# Side-chain replacements in a nanobody against the ribonuclease P protein

The target was the protein component of ribonuclease P from Pseudomonadota.

Target sequence: MSAVERLTQWTEFQAVMAAGSVARTPHFVLHQWRPTQTNLAGPEFEKTPALFSLDVLMLGALTPKRWAKRAVTRNLIRRQIHSVSQEFAAQLRPTPYVVRLRTTFDTQKFISASSDALKIAVREELTQLFGKAISP

Starting nanobody, numbered sequentially rather than by an antibody scheme: EVQLVESGGGLVQPGGSLTLSCAASGFIFGQYDMAWYRQAPGKKRELVAGVDDDGDIGYMDSVKGRFTISRDNAKNSVYLQMNSLRAEDTAVYYCAAYDLDDEVRLYWGQGTLVTVSS

Folding the sequences together gives this model.
Amino acid sequence: MSAVERLTQWTEFQAVMAAGSVARTPHFVLHQWRPTQTNLAGPEFEKTPALFSLDVLMLGALTPKRWAKRAVTRNLIRRQIHSVSQEFAAQLRPTPYVVRLRTTFDTQKFISASSDALKIAVREELTQLFGKAISP
Amino acid sequence: EVQLVESGGGLVQPGGSLTLSCAASGFIFGQYDMAWYRQAPGKKRELVAGVDDDGDIGYMDSVKGRFTISRDNAKNSVYLQMNSLRAEDTAVYYCAAYDLDDEVRLYWGQGTLVTVSS
């Protein structure tokens, strides 16, 4: 019964990204919110107020249009982010996370392949990403 | 070069309304998240509201239901409609742009003063 709640508000995404990253792969960055993190805007800015309940595992998927112009691609990636995160739910700390697409998958490489080929590549990389996060 | 120019600040009575505007240039506006921050005298700058490149919005609890953020990508502009203003809303309001490149980067405007006073 490992439920991963979803981030839905821009302010929630911003708060988690302000904490910085805890893992990276070629196409993804994993951000994790922590109570003691420094705000991206620096120490002179008010920390985002307590948007999050303590000890709740939450995840947001962020796929900027700059890196995935087609909605079908963004939706595929977001679905895989949520799917893979559920597989790791028991091992992740019970805090908010954001997975952010940080660069474009090579569309020339995947144009001739089915959406299954992109899905497999995305899932493999996300497994690496979350694997890094649970291996201190 | 990234430029953000806020306007629309002023003096207003409690319960009144103002609309802030932020005109942006020097970047591909539709690819950036946009936000409003504010800084009251003697306080740290705090987030007010934000809108991503897809139009998804978030508000801090202190302004929910009173403030509305919007963006107009055709005009390279972001707006903050402020209703039911209170004395605690008195602050310099800053437009911010989020570059979601490999590293997240913030760019700031110069600010516009909003004073809520009887």

All structures and effects on binding described here were predicted by a model, and none was measured in a laboratory.

## Trial 1

With leucine in place of Tyr32 and tyrosine in place of Leu100, the nanobody's computed binding fell sharply, and the starting design remained the baseline. Leu100, in CDR3, had rested against target Met17 and Pro64, while Tyr32, in CDR1, had grazed target Arg66. The variant could not be placed reliably, so its contacts were unknown.

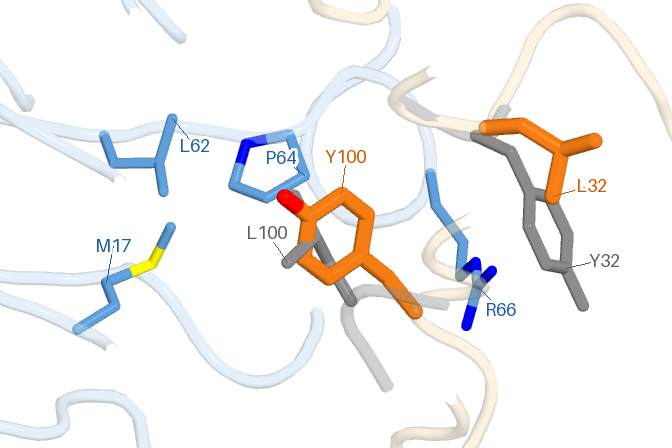
Leucine in place of Tyr32 and tyrosine in place of Leu100, overlaid on the earlier pose, with old side chains gray, new ones orange and target Met17, Leu62, Pro64 and Arg66 blue. Throughout, dashed lines are the polar contacts of just the one model drawn; the description keeps to bonds found in a majority of the models.

## Trial 2

Glutamate in place of Asp53 and methionine in place of Leu100 gave a better predicted binder, which became the baseline. In CDR2, Glu53 preserved a hydrogen bond to the backbone of target Lys65. Met100 still met target Pro64 and bonded through its backbone to Trp67, but lost Met17. These contacts did not explain the gain.

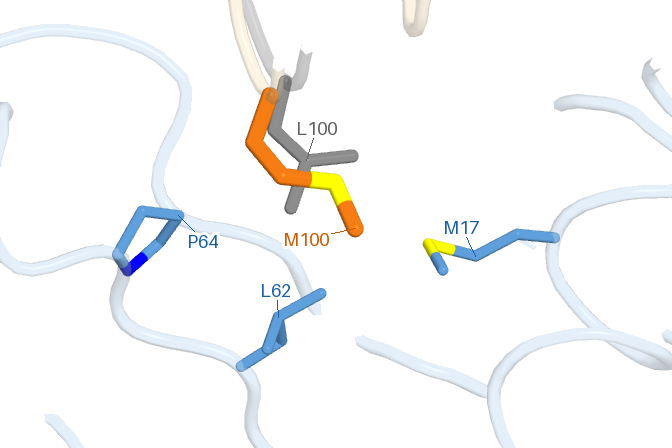
Methionine in place of Leu100, beside target Met17, Leu62 and Pro64.

## Trial 3

Arginine in place of Asp56 and glycine in place of Asp101 raised computed binding, and both were kept. Asp56 had only brushed target Trp10, whereas the longer arginine lay against Thr8, Gln9, Trp10 and Phe13. Gly101 retained the backbone hydrogen bond to target Arg100, which required no side chain. The added packing may have helped, though neither replacement was tested alone.

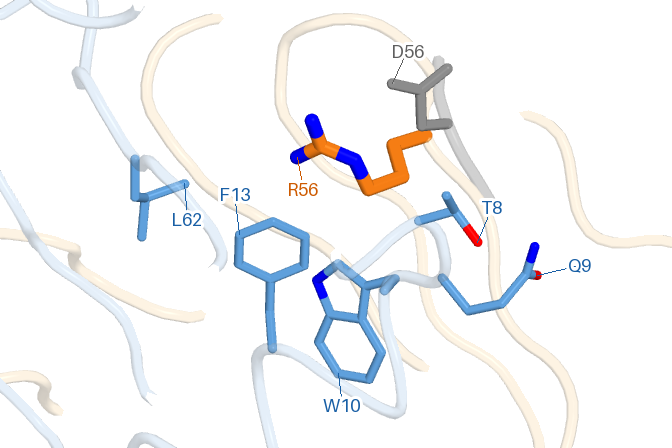
Arginine in place of Asp56, near target Thr8, Gln9, Trp10 and Phe13.

## Trial 4

Valine in place of Asp33 and tyrosine in place of Asp102 made a poorer predicted binder, and the baseline stood. Valine still touched target Trp10 but could not reproduce aspartate's hydrogen bond to it. Tyr102 exchanged salt bridges with target Arg24 and Arg102 for a hydrogen bond and packing with Arg102, probably a poor trade at a positively charged site.

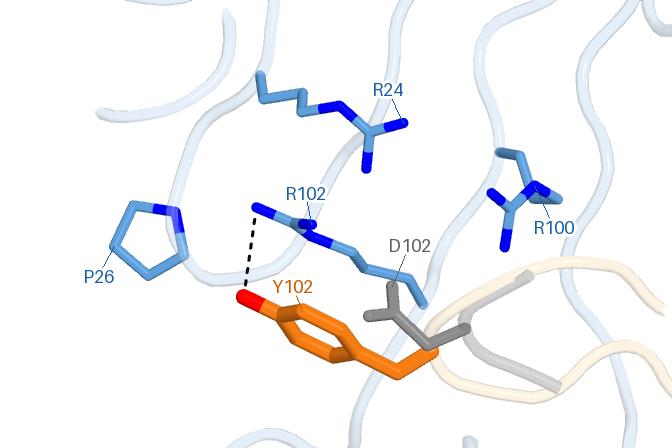
Tyrosine in place of Asp102, with target Arg24, Arg100 and Arg102.

## Trial 5

With aspartate in place of Tyr32 and phenylalanine in place of Leu106, the nanobody was far less likely to bind, by the model, and neither was kept. Tyr32 had skimmed target Arg66, and Leu106 had lain against target Ala41. No dependable complex emerged to explain the loss.

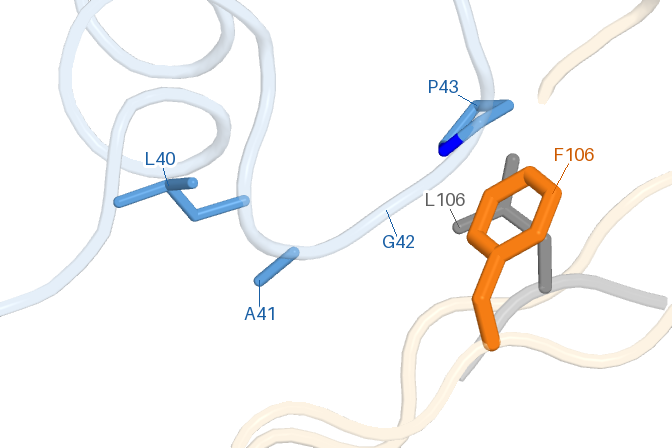
Phenylalanine in place of Leu106, beside target Leu40, Ala41, Gly42 and Pro43.

## Trial 6

Serine in place of Gly58 and proline in place of Tyr59 lowered computed binding greatly and were discarded. Ser58 settled against target Trp10, but Pro59 lost tyrosine's faint contact with target Thr11, and binder Ala35 parted from Trp10. Proline restricts the backbone and lacks an amide hydrogen, so it may have distorted this end of CDR2.

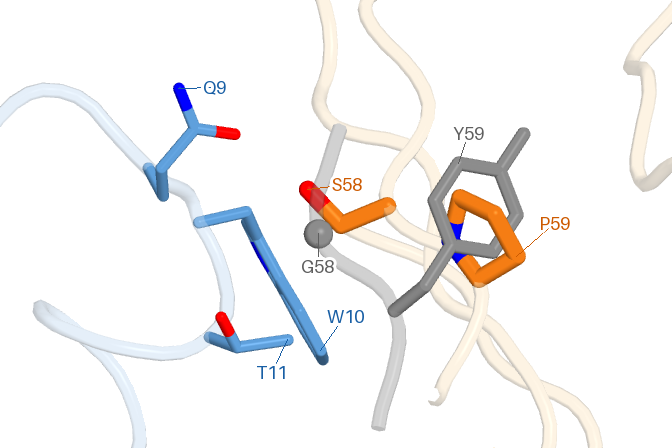
Serine in place of Gly58 and proline in place of Tyr59, near target Gln9, Trp10 and Thr11.

## Trial 7

Tyrosine in place of both Ala35 and Asp102 produced a much poorer predicted binder, leaving the baseline unchanged. The model found no trustworthy arrangement. A large ring may not have fitted where Ala35 met target Trp10, and neutral Tyr102 could not supply the earlier salt bridges to target Arg24 and Arg102.

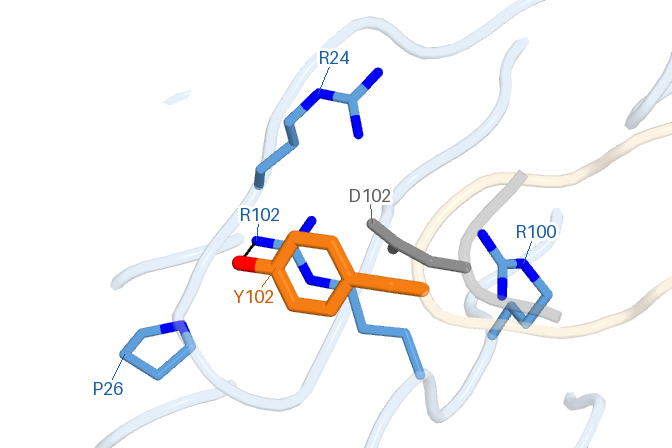
Tyrosine in place of Asp102, near target Arg24, Pro26, Arg100 and Arg102.

## Trial 8

With asparagine in place of Gly50 and methionine in place of Glu53, computed binding went down steeply, and both were dropped. Gly50 had lightly touched target Trp10, while Glu53 had hydrogen-bonded to the backbone of target Lys65. Crowding or loss of that bond were possible causes, but the variant's position was too uncertain to tell.

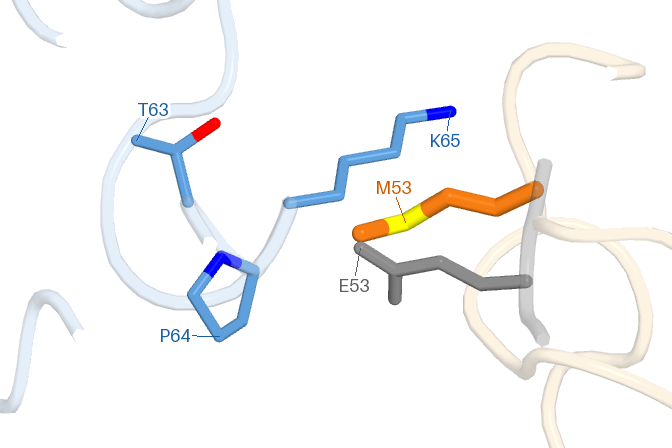
Methionine in place of Glu53, beside target Thr63, Pro64 and Lys65.

## Trial 9

Glutamate in place of Gln31 and tryptophan in place of Asp33 made binding more likely, by the model, and both entered the baseline. Glu31 stayed against target Arg66, reached Lys65 and formed a salt bridge with Lys69. Trp33 gave up the hydrogen bond to target Trp10 but spread across Trp10, Phe13, Gln14, Met17 and Leu62. An acid suited the basic patch and a broad ring the largely nonpolar one, so either could have contributed.

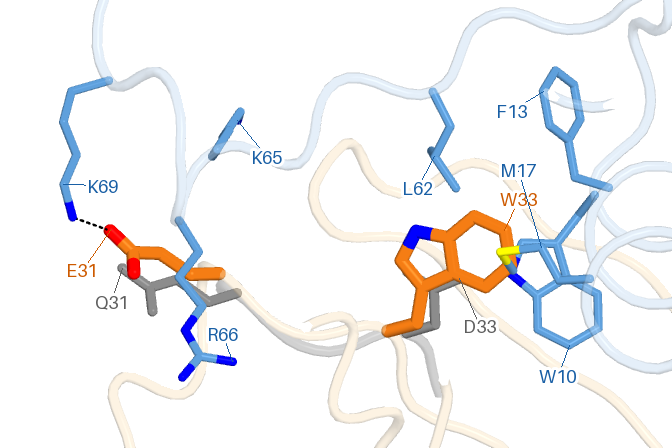
Glutamate in place of Gln31 and tryptophan in place of Asp33, with target Trp10, Phe13, Met17, Leu62, Lys65, Arg66 and Lys69.

## Trial 10

Aspartate in place of Met100 and proline in place of Asp102 sent computed binding far below the baseline, which was retained. Asp100 kept methionine's backbone hydrogen bonds but lost its packing against target Met17, Leu62 and Arg100, as might be expected of a short, charged side chain. Pro102 forfeited the salt bridges to target Arg24 and Arg102.

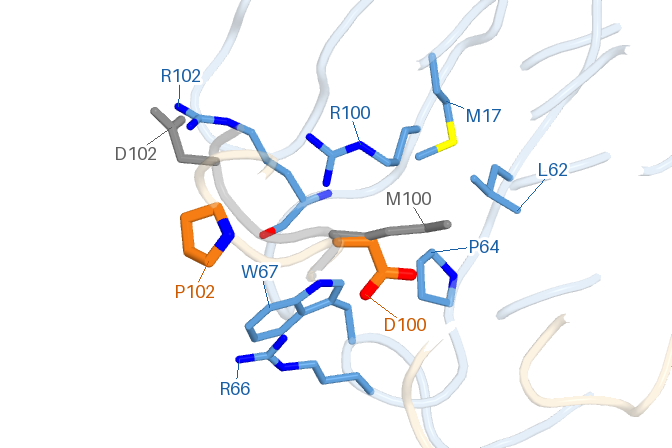
Aspartate in place of Met100 and proline in place of Asp102, with target Met17, Leu62, Pro64, Arg100 and Arg102.

## Trial 11

The variant with arginine in place of Glu53 and glutamate in place of Asp54 was a far poorer predicted binder and was set aside. Both original acids had engaged target Lys65, Asp54 through a salt bridge. Arginine may have been repelled by that lysine, although no reliable structure was available to confirm this.

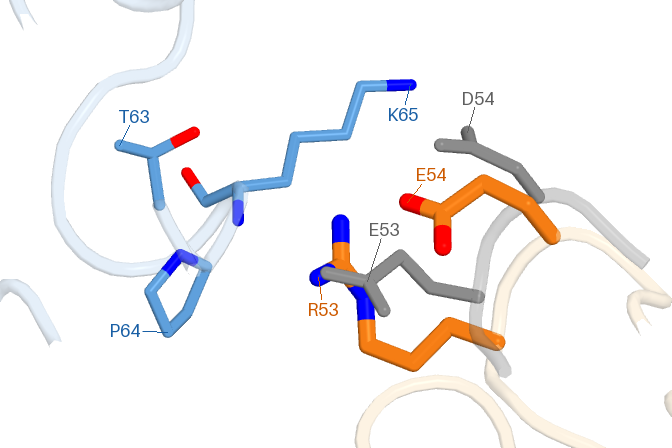
Arginine in place of Glu53 and glutamate in place of Asp54, beside target Thr63, Pro64 and Lys65.

## Trial 12

Glycine in place of Asp52 and tryptophan in place of Tyr59 reduced computed binding and were not adopted. Both positions made only marginal target contact before and after. Elsewhere, binder Arg56 gained contacts, but Asp54 lost its salt bridge to target Lys65 and Met100 left target Leu62, suggesting an indirect cost.

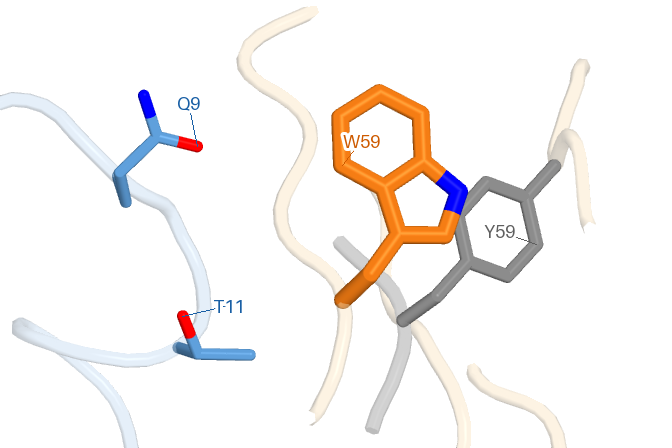
Tryptophan in place of Tyr59, near target Gln9 and Thr11.

## Trial 13

With isoleucine in place of Gly50 and tyrosine in place of Asp102, the model judged binding much less likely, so the baseline held. Ile50 pressed on target Trp10 while binder Trp33 lost target Phe13 and Gln14, perhaps displaced by the added bulk. Tyr102 again contacted target Arg102 without replacing the salt bridges.

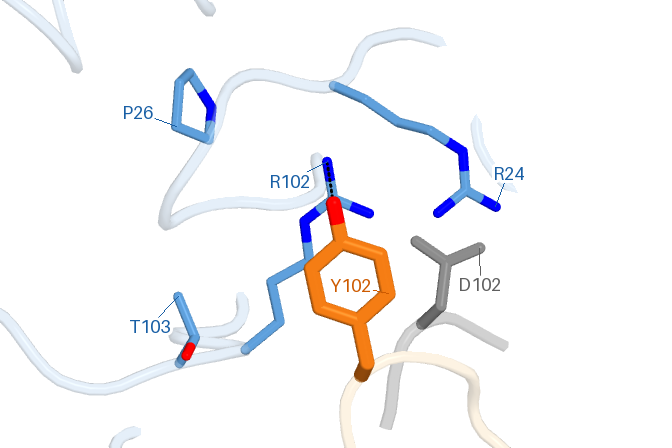
Tyrosine in place of Asp102, with target Arg24, Pro26, Arg102 and Thr103.

## Trial 14

Glutamine in place of Tyr32 and lysine in place of Asp102 yielded a poorer predicted binder, and neither was carried forward. In this baseline, Tyr32 lay against target Arg66 and hydrogen-bonded to it, whereas glutamine made no lasting contact. Lys102 kept a backbone bond to target Arg100 but lost the salt bridges, presumably facing repulsion from the arginines.

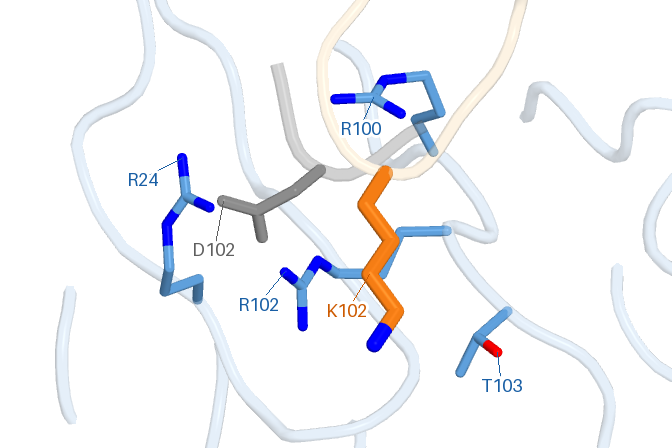
Lysine in place of Asp102, near target Arg24, Arg100 and Arg102.

## Trial 15

Methionine in place of Val51 and tryptophan in place of Ile57 left computed binding about level, and the baseline stayed. Old and new residues alike only grazed target Trp10, which may explain why these CDR2 positions tolerated larger side chains.

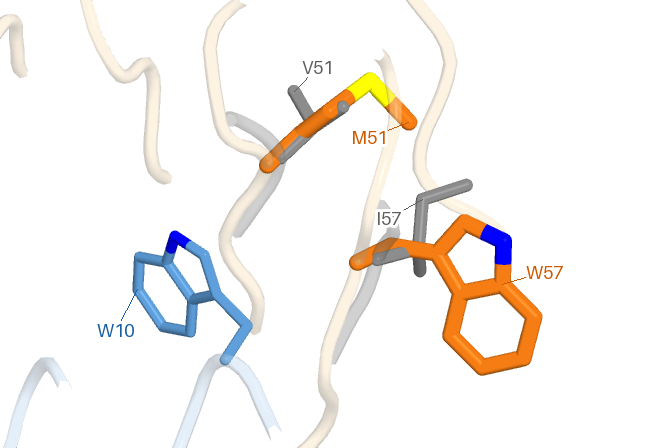
Methionine in place of Val51 and tryptophan in place of Ile57, beside target Trp10.

## Trial 16

Arginine in place of Trp33 and leucine in place of Ala35 caused a large drop in computed binding and were rejected. Arg33 touched target Trp10 and hydrogen-bonded to Gln14, but no longer covered Phe13, Met17 or Leu62. Leu35 added contact with target Gln14, while binder Glu31 switched its salt bridge from target Lys69 to Arg66. The lost nonpolar packing was a plausible cause.

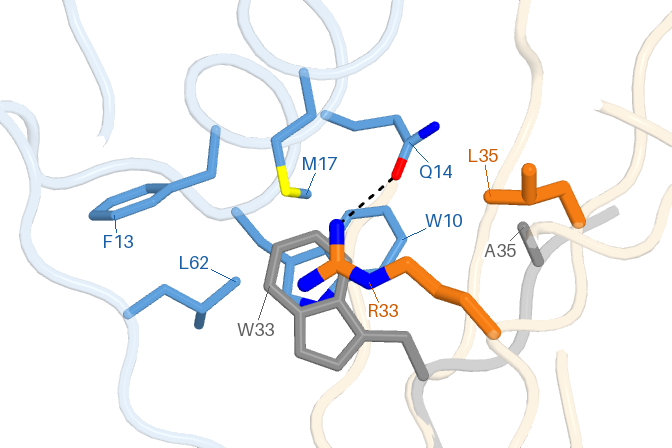
Arginine in place of Trp33 and leucine in place of Ala35, with target Trp10, Phe13, Gln14, Met17 and Leu62.

## Trial 17

With asparagine in place of Asp52 and tryptophan in place of Tyr98, computed binding went down, and neither was retained. Position 52 remained at the fringe of target Trp10. Trp98 kept contact with target Gln14 but traded Trp10 for Met17, and binder Trp33 lost Gln14, possibly because the two large rings competed for space.

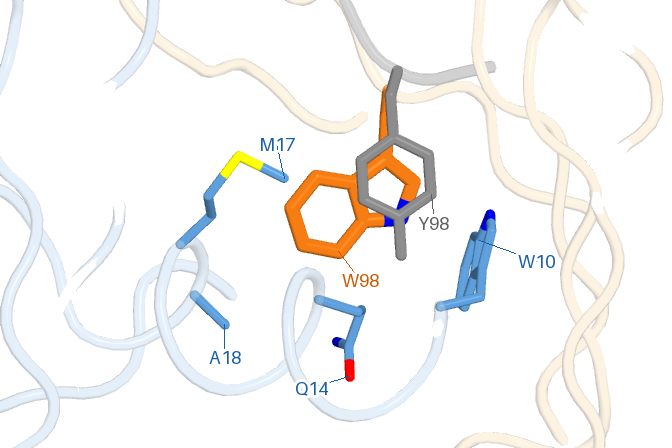
Tryptophan in place of Tyr98, near target Trp10, Gln14, Met17 and Ala18.

## The final design and the target's preferences

The best design came from trial 9 and carried Glu31, Trp33, Glu53, Arg56, Met100 and Gly101. It was a far better predicted binder than the start, with a confidently modelled interface.

Final sequence: EVQLVESGGGLVQPGGSLTLSCAASGFIFGEYWMAWYRQAPGKKRELVAGVDEDGRIGYMDSVKGRFTISRDNAKNSVYLQMNSLRAEDTAVYYCAAYDMGDEVRLYWGQGTLVTVSS

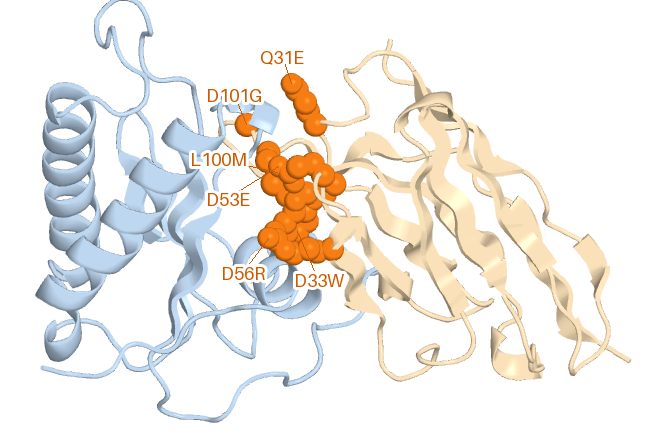
The final complex, with the target pale blue, the binder pale orange and side chains that differ from the start as orange spheres.

Because replacements came in pairs, preferences at single positions remained inferences. The predictions favored tryptophan at binder position 33 and methionine at 100 over the target's nonpolar surface around Trp10, Met17 and Leu62, supported by binder Tyr98. They also favored acids facing basic residues: binder Glu31 at target Lys69, Glu53 and Asp54 at Lys65, Asp99 at Arg66, and Asp102 at Arg24 and Arg102. Binder Tyr32 also engaged target Arg66, and framework Arg45 paired its backbone with target Glu44 and Glu46.

The predictions disfavored variants that removed the binder's acid at 102, replaced Tyr32 or Asp52, enlarged Ala35 or Gly50, or introduced arginine at 33 or 53, aspartate at 100 or proline at 59.